Designing a minibinder against D,D-heptose 1,7-bisphosphate phosphatase

The target was D,D-heptose 1,7-bisphosphate phosphatase from Eubacteriales, possibly a single domain of it. Its site consisted mostly of loops and helices, with nonpolar side chains among many charged ones.

Target sequence: MKKAVFLDRDGVLCEDTDYVTSFEKFHIFPWAKEAVDIIHQKGYMAIVVTNQSAIARGMMTEALLLEMNDYLKEQTGVDDIFYCPHLPPDEKEIKPYRIFCNCRKPLTGMIDKASEKYKIDLTESYMIGDREKDIEMGRCAGVTSVLVGEASTEKWNLLEAIKEKVK

Starting binder, 69 residues: MSESDEEREERRERKKAIARVILFILHGLIKYYRRKAEEEGDPEAQIIREALARLFYAIADEVFGGDDR

The two are predicted to dock like this:
């Protein structure tokens, strides 16, 4: 079985610019590639799990997100990217992205999909995020969760957290 | 009577601890009814799953912060 470090995107690999809806707003941190390289050196897959409700809100297309995902892989070396484009239904309308999905954090559907695809040992794996919803998702999935950024006590970035907290 | 900053944080942390137990149970039930609705063709299970998901997100948004990406 494989082991993984699951990563949030916004605030972890790139700046959190409040709905990253264009490449102009998509700023990968300069140390992100180094962090992913260390994840790989430690014997983990690096797998992104990200809520992208901008798609359900009509603020960007899924096609653009897929372009951003290709760019993120190229720039950082992450092994795969799982995303949730959904929000719960609006009272008046149900649309392709306005559904009760299984993948929006803190539900664990993105981790479940990745674990099934790569045969991941979740007990040997981590979730690193900058929001409490990331930590709750990790708890429900049975991975070790690490909070980074402004919400954390140490205020570590991803690179620091990988060095200090990941086996 | 007013709360100190420490009393507010303690109450917030107790609320989170209770919510985590509830969300864990709801998560298991959501997975169960999802399987019944999708794999066994039980249409009432889909209604139940959606009600549980609504409750799950209401609690998660209240306790862990709402409306983000």
């Amino acid at each position: 079985m494989k082991k993984a470090v699951f990563l949030d995107r916004d605030g972890v690999l790139c700046e959190d610019t409040d709905y990253v809806t264009s490449f102009e707003k998509f700023h990968i941190f300069p140390w992100a590639k180094e962090a992913v390289d260390i994840i790989h050196q430690k014997g983990y897959m690096a797998i992104v799990v990200t809520n992208q409700s901008a798609i359900a809100r009509g603020m960007m297309t899924e096609a653009l997100l897929l372009e951003m995902n290709d760019y993120l892989k190229e720039q950082t070396g992450v092994d795969d990217i799982f995303y949730c484009p959904h929000l719960p239904p609006d009272e008046k309308e149900i649309k392709p992205y306005r559904i009760f999905c299984n993948c929006r954090k803190p539900l664990t559907g993105m981790i479940d999909k990745a674990s099934e695809k790569y045969k991941i040992d979740l007990t040997e794996s981590y979730m690193i995020g900058d929001r409490e919803k990331d930590i709750e998702m990790g708890r429900c999935a049975g991975v070790t969760s690490v909070l980074v950024g402004e919400a954390s006590t140490e205020k570590w970035n991803l690179l620091e957290a990988i060095k200090e907290k990941v086996k | 009577m007013s709360e100190s900053d420490e009393e507010r944080e303690e109450r917030r942390e107790r609320k989170k601890a209770i919510a985590r137990v509830i969300l864990f149970i709801l998560h298991g039930l959501i997975k169960y009814y999802r399987r019944k609705a999708e794999e066994e063709g039980d249409p009432e299970a889909q209604i139940i799953r959606e009600a549980l998901a609504r409750l799950f997100y209401a609690i998660a948004d209240e306790v862990f912060g709402g409306d983000d990406r």

All structures and binding effects described here were computed, not measured. Every swap was made in the binder, on the best design so far.

Mutant 1. Lys16→Glu/Asp61→Asn changed two salt-bridging residues: Lys16 in helix 1 had paired with target Glu132, and Asp61 in helix 2 with target Lys133. Predicted affinity decreased relative to the start. No reliable pose emerged. Repulsion between Glu16 and target Glu132 was a plausible cause, but the swaps were not tested separately.

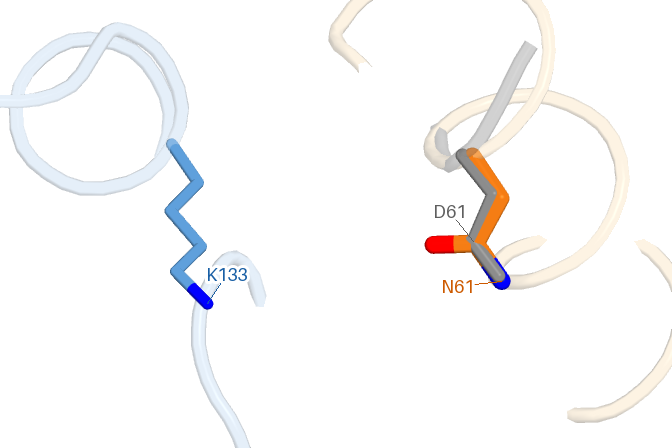
Asp61→Asn beside target Lys133, with the old side chain gray, the new one orange and the target residue blue. These views use one predicted model apiece and draw its polar contacts as dashes; some don't hold up in repeat predictions, and the text doesn't count them.

Mutant 2. In Arg20→Tyr/Phe56→Tyr, the helix 1 arginine had bridged to target Glu136 beside the like-charged Arg139, and the helix 2 phenylalanine had rested on target Pro106 and Leu107. Computed affinity stayed about flat. Tyr20 hydrogen-bonded to target Glu132, and Tyr56 kept the same packing. Relief of repulsion may have offset the lost bridge.

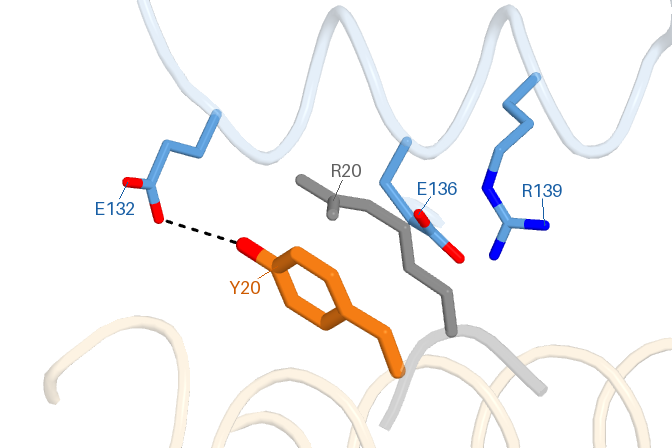
Arg20→Tyr with target Glu132, Glu136 and Arg139.

Mutant 3. Ile30→Leu/Arg69→Gln altered a helix 1 residue grazing target Leu107 and the last residue of the tail, which had formed salt bridges with target Asp10 and Asp16. Introducing both left predicted affinity essentially unchanged. Leu30 still grazed Leu107, while Gln69 only brushed the target, suggesting that those terminal bridges contributed little.

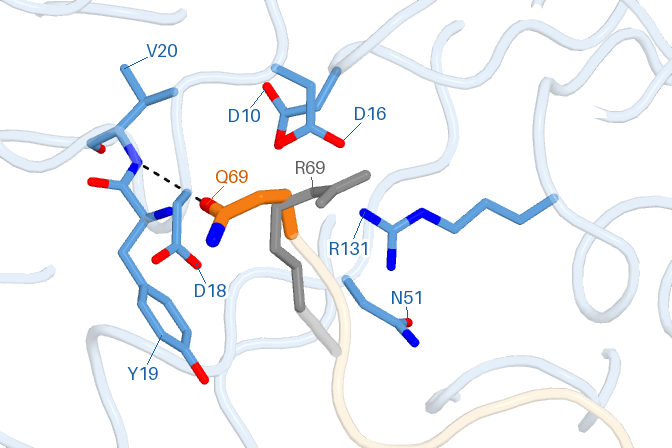
Arg69→Gln with target residues including Asp10, Asp16, Tyr19 and Arg131.

Mutant 4. Ala60→Arg replaced a small helix 2 side chain lying against target Pro106. Modelled binding was far weaker than for the start. No dependable pose was obtained, but a long, charged side chain probably could not fit where a methyl group had met the proline ring.

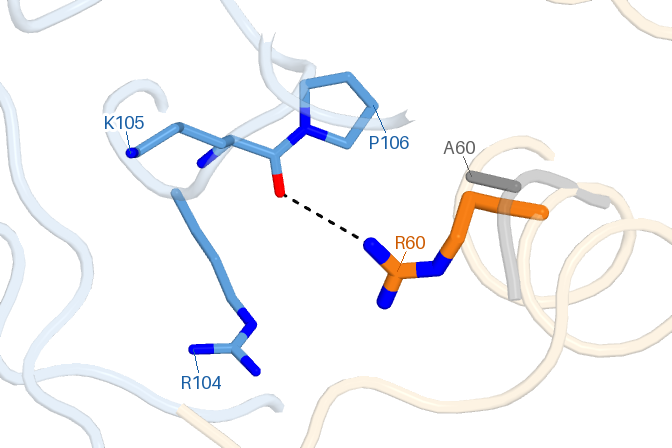
Ala60→Arg with target Arg104, Lys105 and Pro106.

Mutant 5. His27→Asn changed a helix 1 residue that had touched target Leu107 and Thr108 and hydrogen-bonded to the latter. The swap was predicted to make the binder far more potent at binding, and it was carried forward. Asn27 hydrogen-bonded to both the side chain and backbone of Thr108, and both it and binder Phe24 met target Cys140. The compact amide probably let the helix seat more snugly.

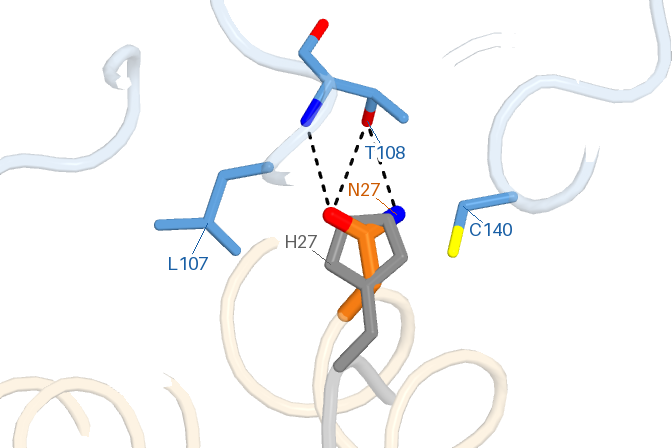
His27→Asn with target Leu107, Thr108 and Cys140.

Mutant 6. Arg69→Trp replaced the terminal arginine, which now bridged to target Asp16 and Asp18 and lay against Tyr19. Engagement was expected to be impaired relative to the Asn27 design. Trp69 kept a backbone hydrogen bond to target Arg104 but moved onto Pro106. Since glutamine had been tolerated earlier, the bulky ring seemed a likelier cause than lost charge alone.

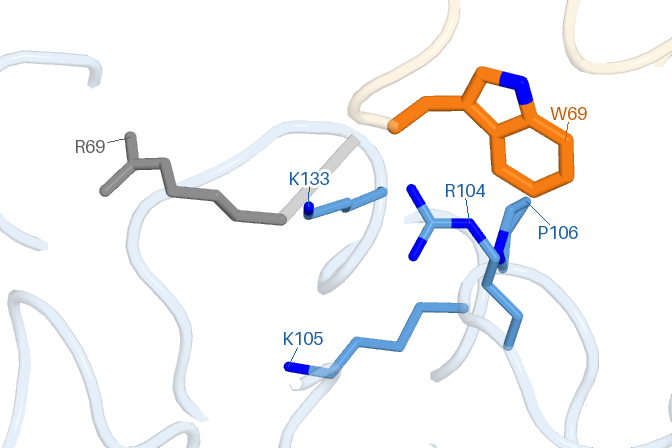
Arg69→Trp, with the old binder laid onto the new pose, near target Arg104, Lys105, Pro106 and Lys133.

Mutant 7. In Phe24→Leu/Asp67→Ser, the helix 1 ring had contacted target Cys140, and the tail aspartate had skimmed target Arg104 and Lys133. Predicted affinity roughly matched the best design so far. Leu24 kept the cysteine contact, so a ring appeared unnecessary. Ser67 gained hydrogen bonds to target Arg131 and Lys133 without evident benefit.

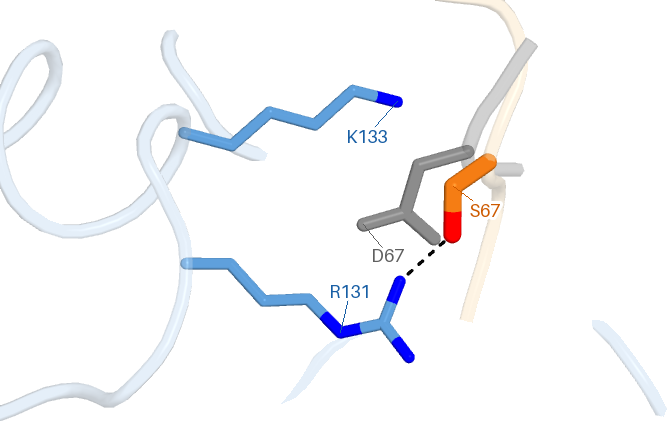
Asp67→Ser with target Arg131 and Lys133.

Mutant 8. Arg20→Gln/Asp68→Leu removed the arginine paired with target Glu136 and a tail aspartate whose backbone had bonded to target Ser53. Computed affinity went down. Gln20 hydrogen-bonded to target Glu136 and Arg139, and the Leu68 backbone switched to target Arg104. A greasy side chain may have suited these polar surroundings poorly, though either swap could have been responsible.

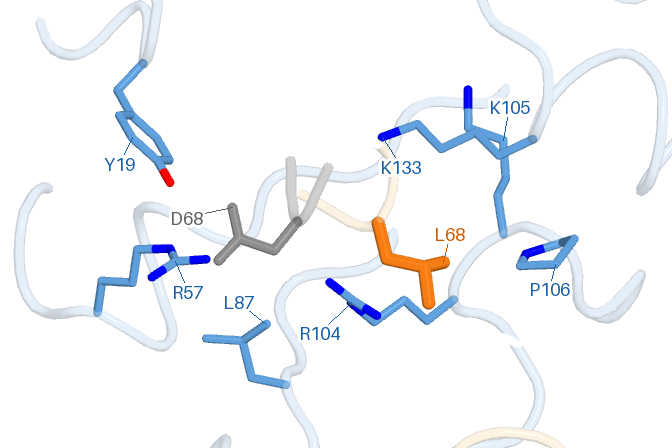
Asp68→Leu with target residues including Tyr19, Arg57, Arg104 and Lys133.

Mutant 9. Phe64→Tyr added a hydroxyl to a helix 2 ring lying across target Glu132 and Glu136. This left modelled affinity about the same. Tyr64 added a hydrogen bond to Glu136 and contact with target Lys133, perhaps only repaying the cost of taking the hydroxyl out of water.

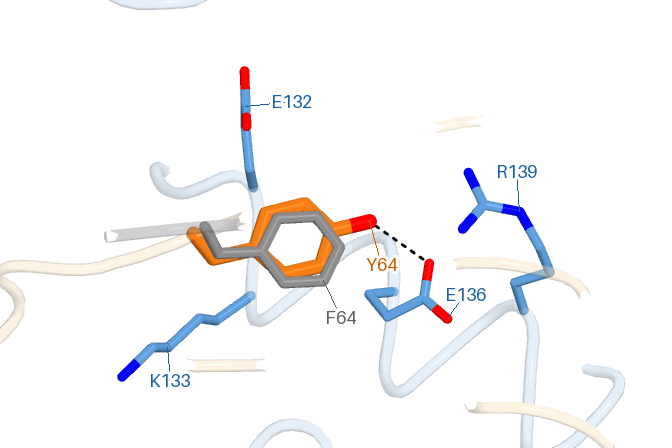
Phe64→Tyr with target Glu132, Lys133, Glu136 and Arg139.

Mutant 10. In Glu9→Arg/Tyr57→His, the helix 1 glutamate had made no lasting target contact. The helix 2 tyrosine had touched target Pro88, Phe100, Arg104 and Leu107 and hydrogen-bonded to the Cys101 backbone. Against the best design so far, predicted binding was about equivalent. Arg9 stayed off the interface, His57 retained only Arg104 and Leu107, and binder Asp61 regained a bridge to target Lys133.

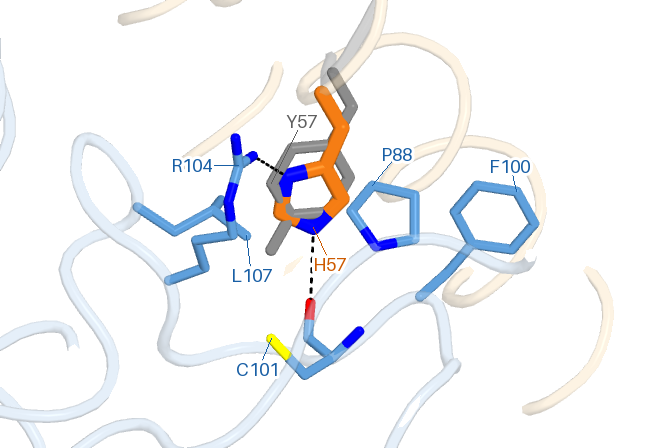
Tyr57→His with target Pro88, Phe100, Cys101, Arg104 and Leu107.

Mutant 11. Tyr57→His was made alone, replacing the same broadly packed tyrosine. The binder was predicted to be about equally potent at binding. His57 again touched target Arg104 and Leu107, while binder Asp61 and Asp68 bridged to target Lys133 and Arg104, respectively. Those pairs may have compensated for the smaller ring.

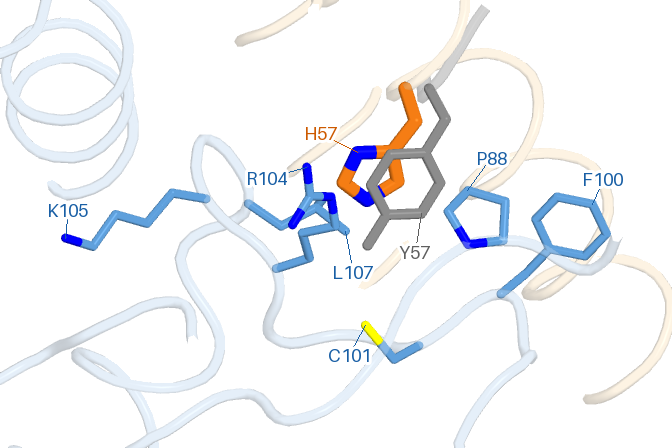
Tyr57→His with target residues including Phe100, Arg104, Lys105 and Leu107.

Mutant 12. Asn27→Arg/Arg49→Val replaced the asparagine bonded to target Thr108 and a helix 2 arginine bonded to target Asn102 and the Phe100 backbone. Engagement was expected to be severely impaired. Arg27 reached target Asp112 but lost the bond to the Thr108 backbone, and Val49 had no stable partner. Binder Phe24 also left target Cys140. Crowding at position 27 would fit mutant 5, but losing Arg49 may also have mattered.

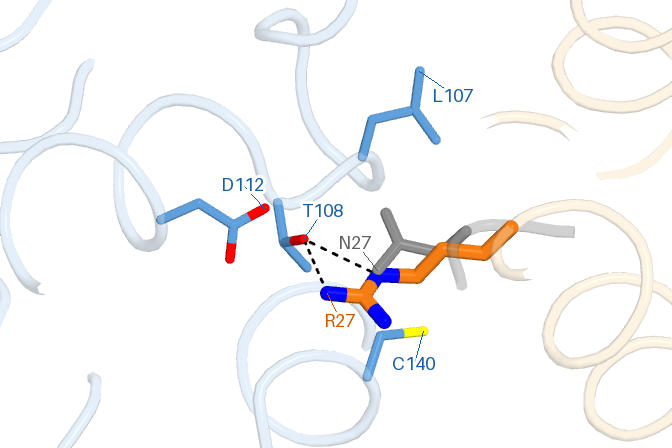
Asn27→Arg with target Leu107, Thr108, Asp112 and Cys140.

Mutant 13. Asp68→Glu lengthened the tail residue whose backbone had bonded to target Ser53. Predicted affinity was close to that of the best design so far. Glu68 kept that bond and reached target Arg57. With charge and backbone contact preserved, the extra length apparently mattered little.

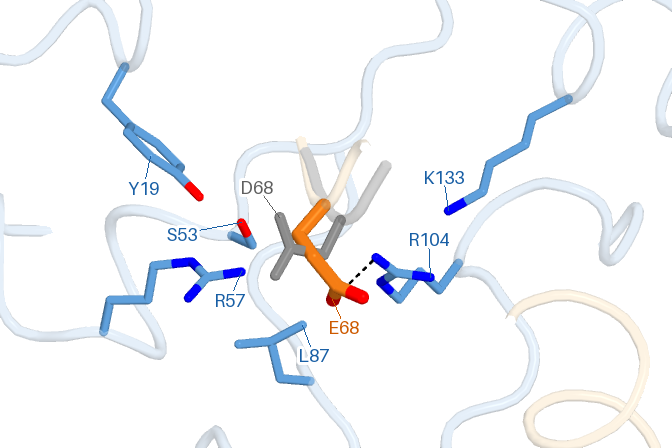
Asp68→Glu with target residues including Tyr19, Ser53, Arg57 and Arg104.

Mutant 14. Arg20→His/Tyr57→His changed the arginine lying against target Glu136 and Arg139 and the tyrosine spanning target Pro88, Phe100, Arg104 and Leu107. Computed affinity went up, and both swaps were carried forward with Asn27. His20 hydrogen-bonded to Glu136 and nestled against it, Arg139 and target Cys140, while His57 kept Arg104 and Leu107.

Because His57 alone had been neutral, the gain pointed to His20, by itself or in combination. Removing positive charge near Arg139 seemed insufficient, since the mutants carrying Tyr20 or Gln20 had not improved. The small ring's fit probably counted too.

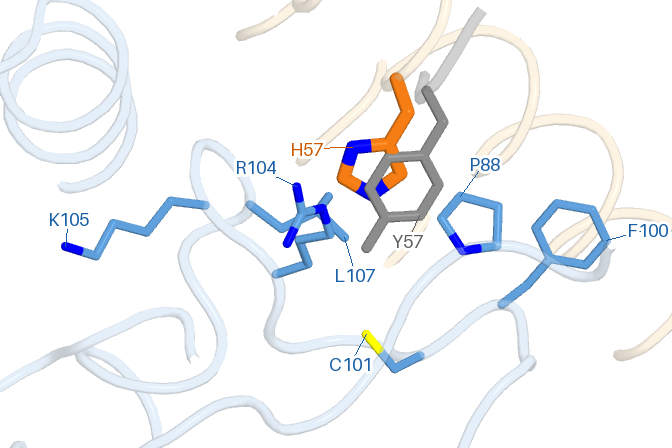
Tyr57→His with target residues including Pro88, Phe100, Arg104 and Leu107.

Mutant 15. Ala60→Gly removed the methyl group resting on target Pro106. Modelled affinity was essentially unchanged from that of mutant 14. Gly60 made only glancing contact, and binder Asp61 shifted its bridge from target Lys133 to Arg104. Together with mutant 4, this suggested that smallness mattered more here than the methyl contact.

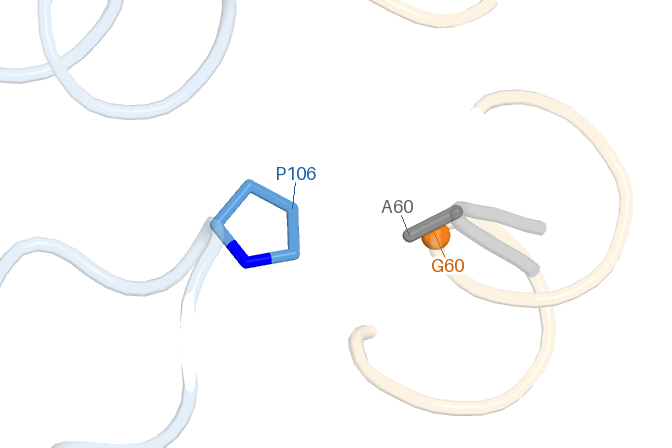
Ala60→Gly with target Pro106.

Mutant 16. Asp67→Gly removed a tail side chain that by now bridged to target Arg131. Predicted binding was comparable to the best design so far. Gly67 hardly reached the arginine, so the bridge, perhaps weakened by water and tail motion, appeared dispensable.

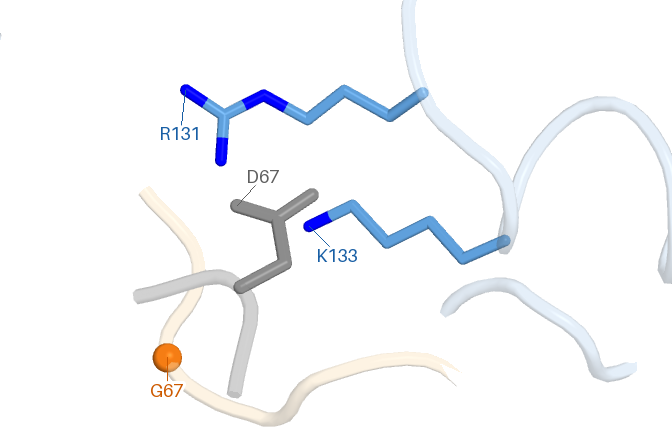
Asp67→Gly with target Arg131 and Lys133.

Mutant 17. Asp68→Thr changed a tail residue whose backbone now bonded to target Tyr19. The binder was predicted to remain about as potent at binding. Thr68 kept that bond, which presumably needed no particular side chain. Binder Arg69 gained contacts with target Asp8 and Asp10 to no clear advantage.

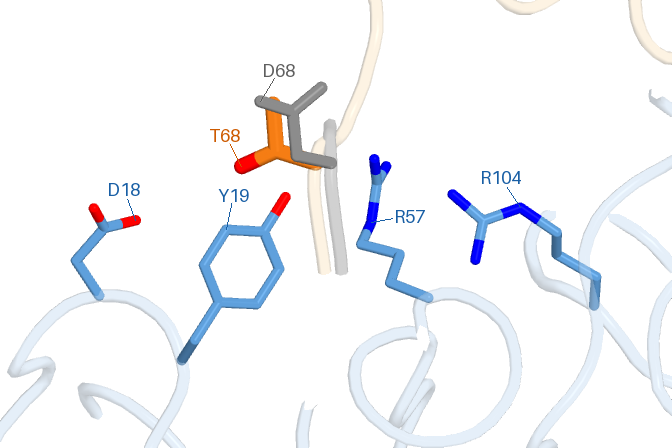
Asp68→Thr with target Asp18, Tyr19, Arg57 and Arg104.

The best design overall was mutant 14, carrying Arg20→His/His27→Asn/Tyr57→His. Its interface was modelled with confidence, and it was predicted to bind far better than the start.

Final sequence: MSESDEEREERRERKKAIAHVILFILNGLIKYYRRKAEEEGDPEAQIIREALARLFHAIADEVFGGDDR

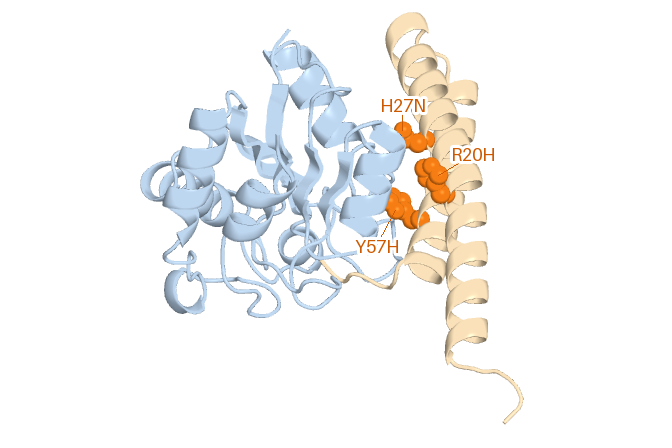
The final complex, with the target pale blue, the binder pale orange and side chains that differ from the start as orange spheres.

In helix 1, the predictions favored compact polar side chains: above all Asn27, bonding twice to target Thr108, and then His20 against target Glu136, Arg139 and Cys140, tested only alongside His57. Phenylalanine or leucine served at position 24. In helix 2, they favored alanine or glycine at 60, opposite target Pro106. Each ring tried was accepted at 56 and 57, against target Leu107, and at 64, against target Glu132 and Glu136.

The predictions disfavored arginine at 60 and tryptophan at 69, along with the pairs Lys16→Glu/Asp61→Asn, Arg20→Gln/Asp68→Leu and Asn27→Arg/Arg49→Val, making it prudent to retain Lys16, Arg49 and Asp61. Tail positions 67 to 69 tolerated small or polar replacements, but offered no predicted gain and were best kept free of large hydrophobic side chains.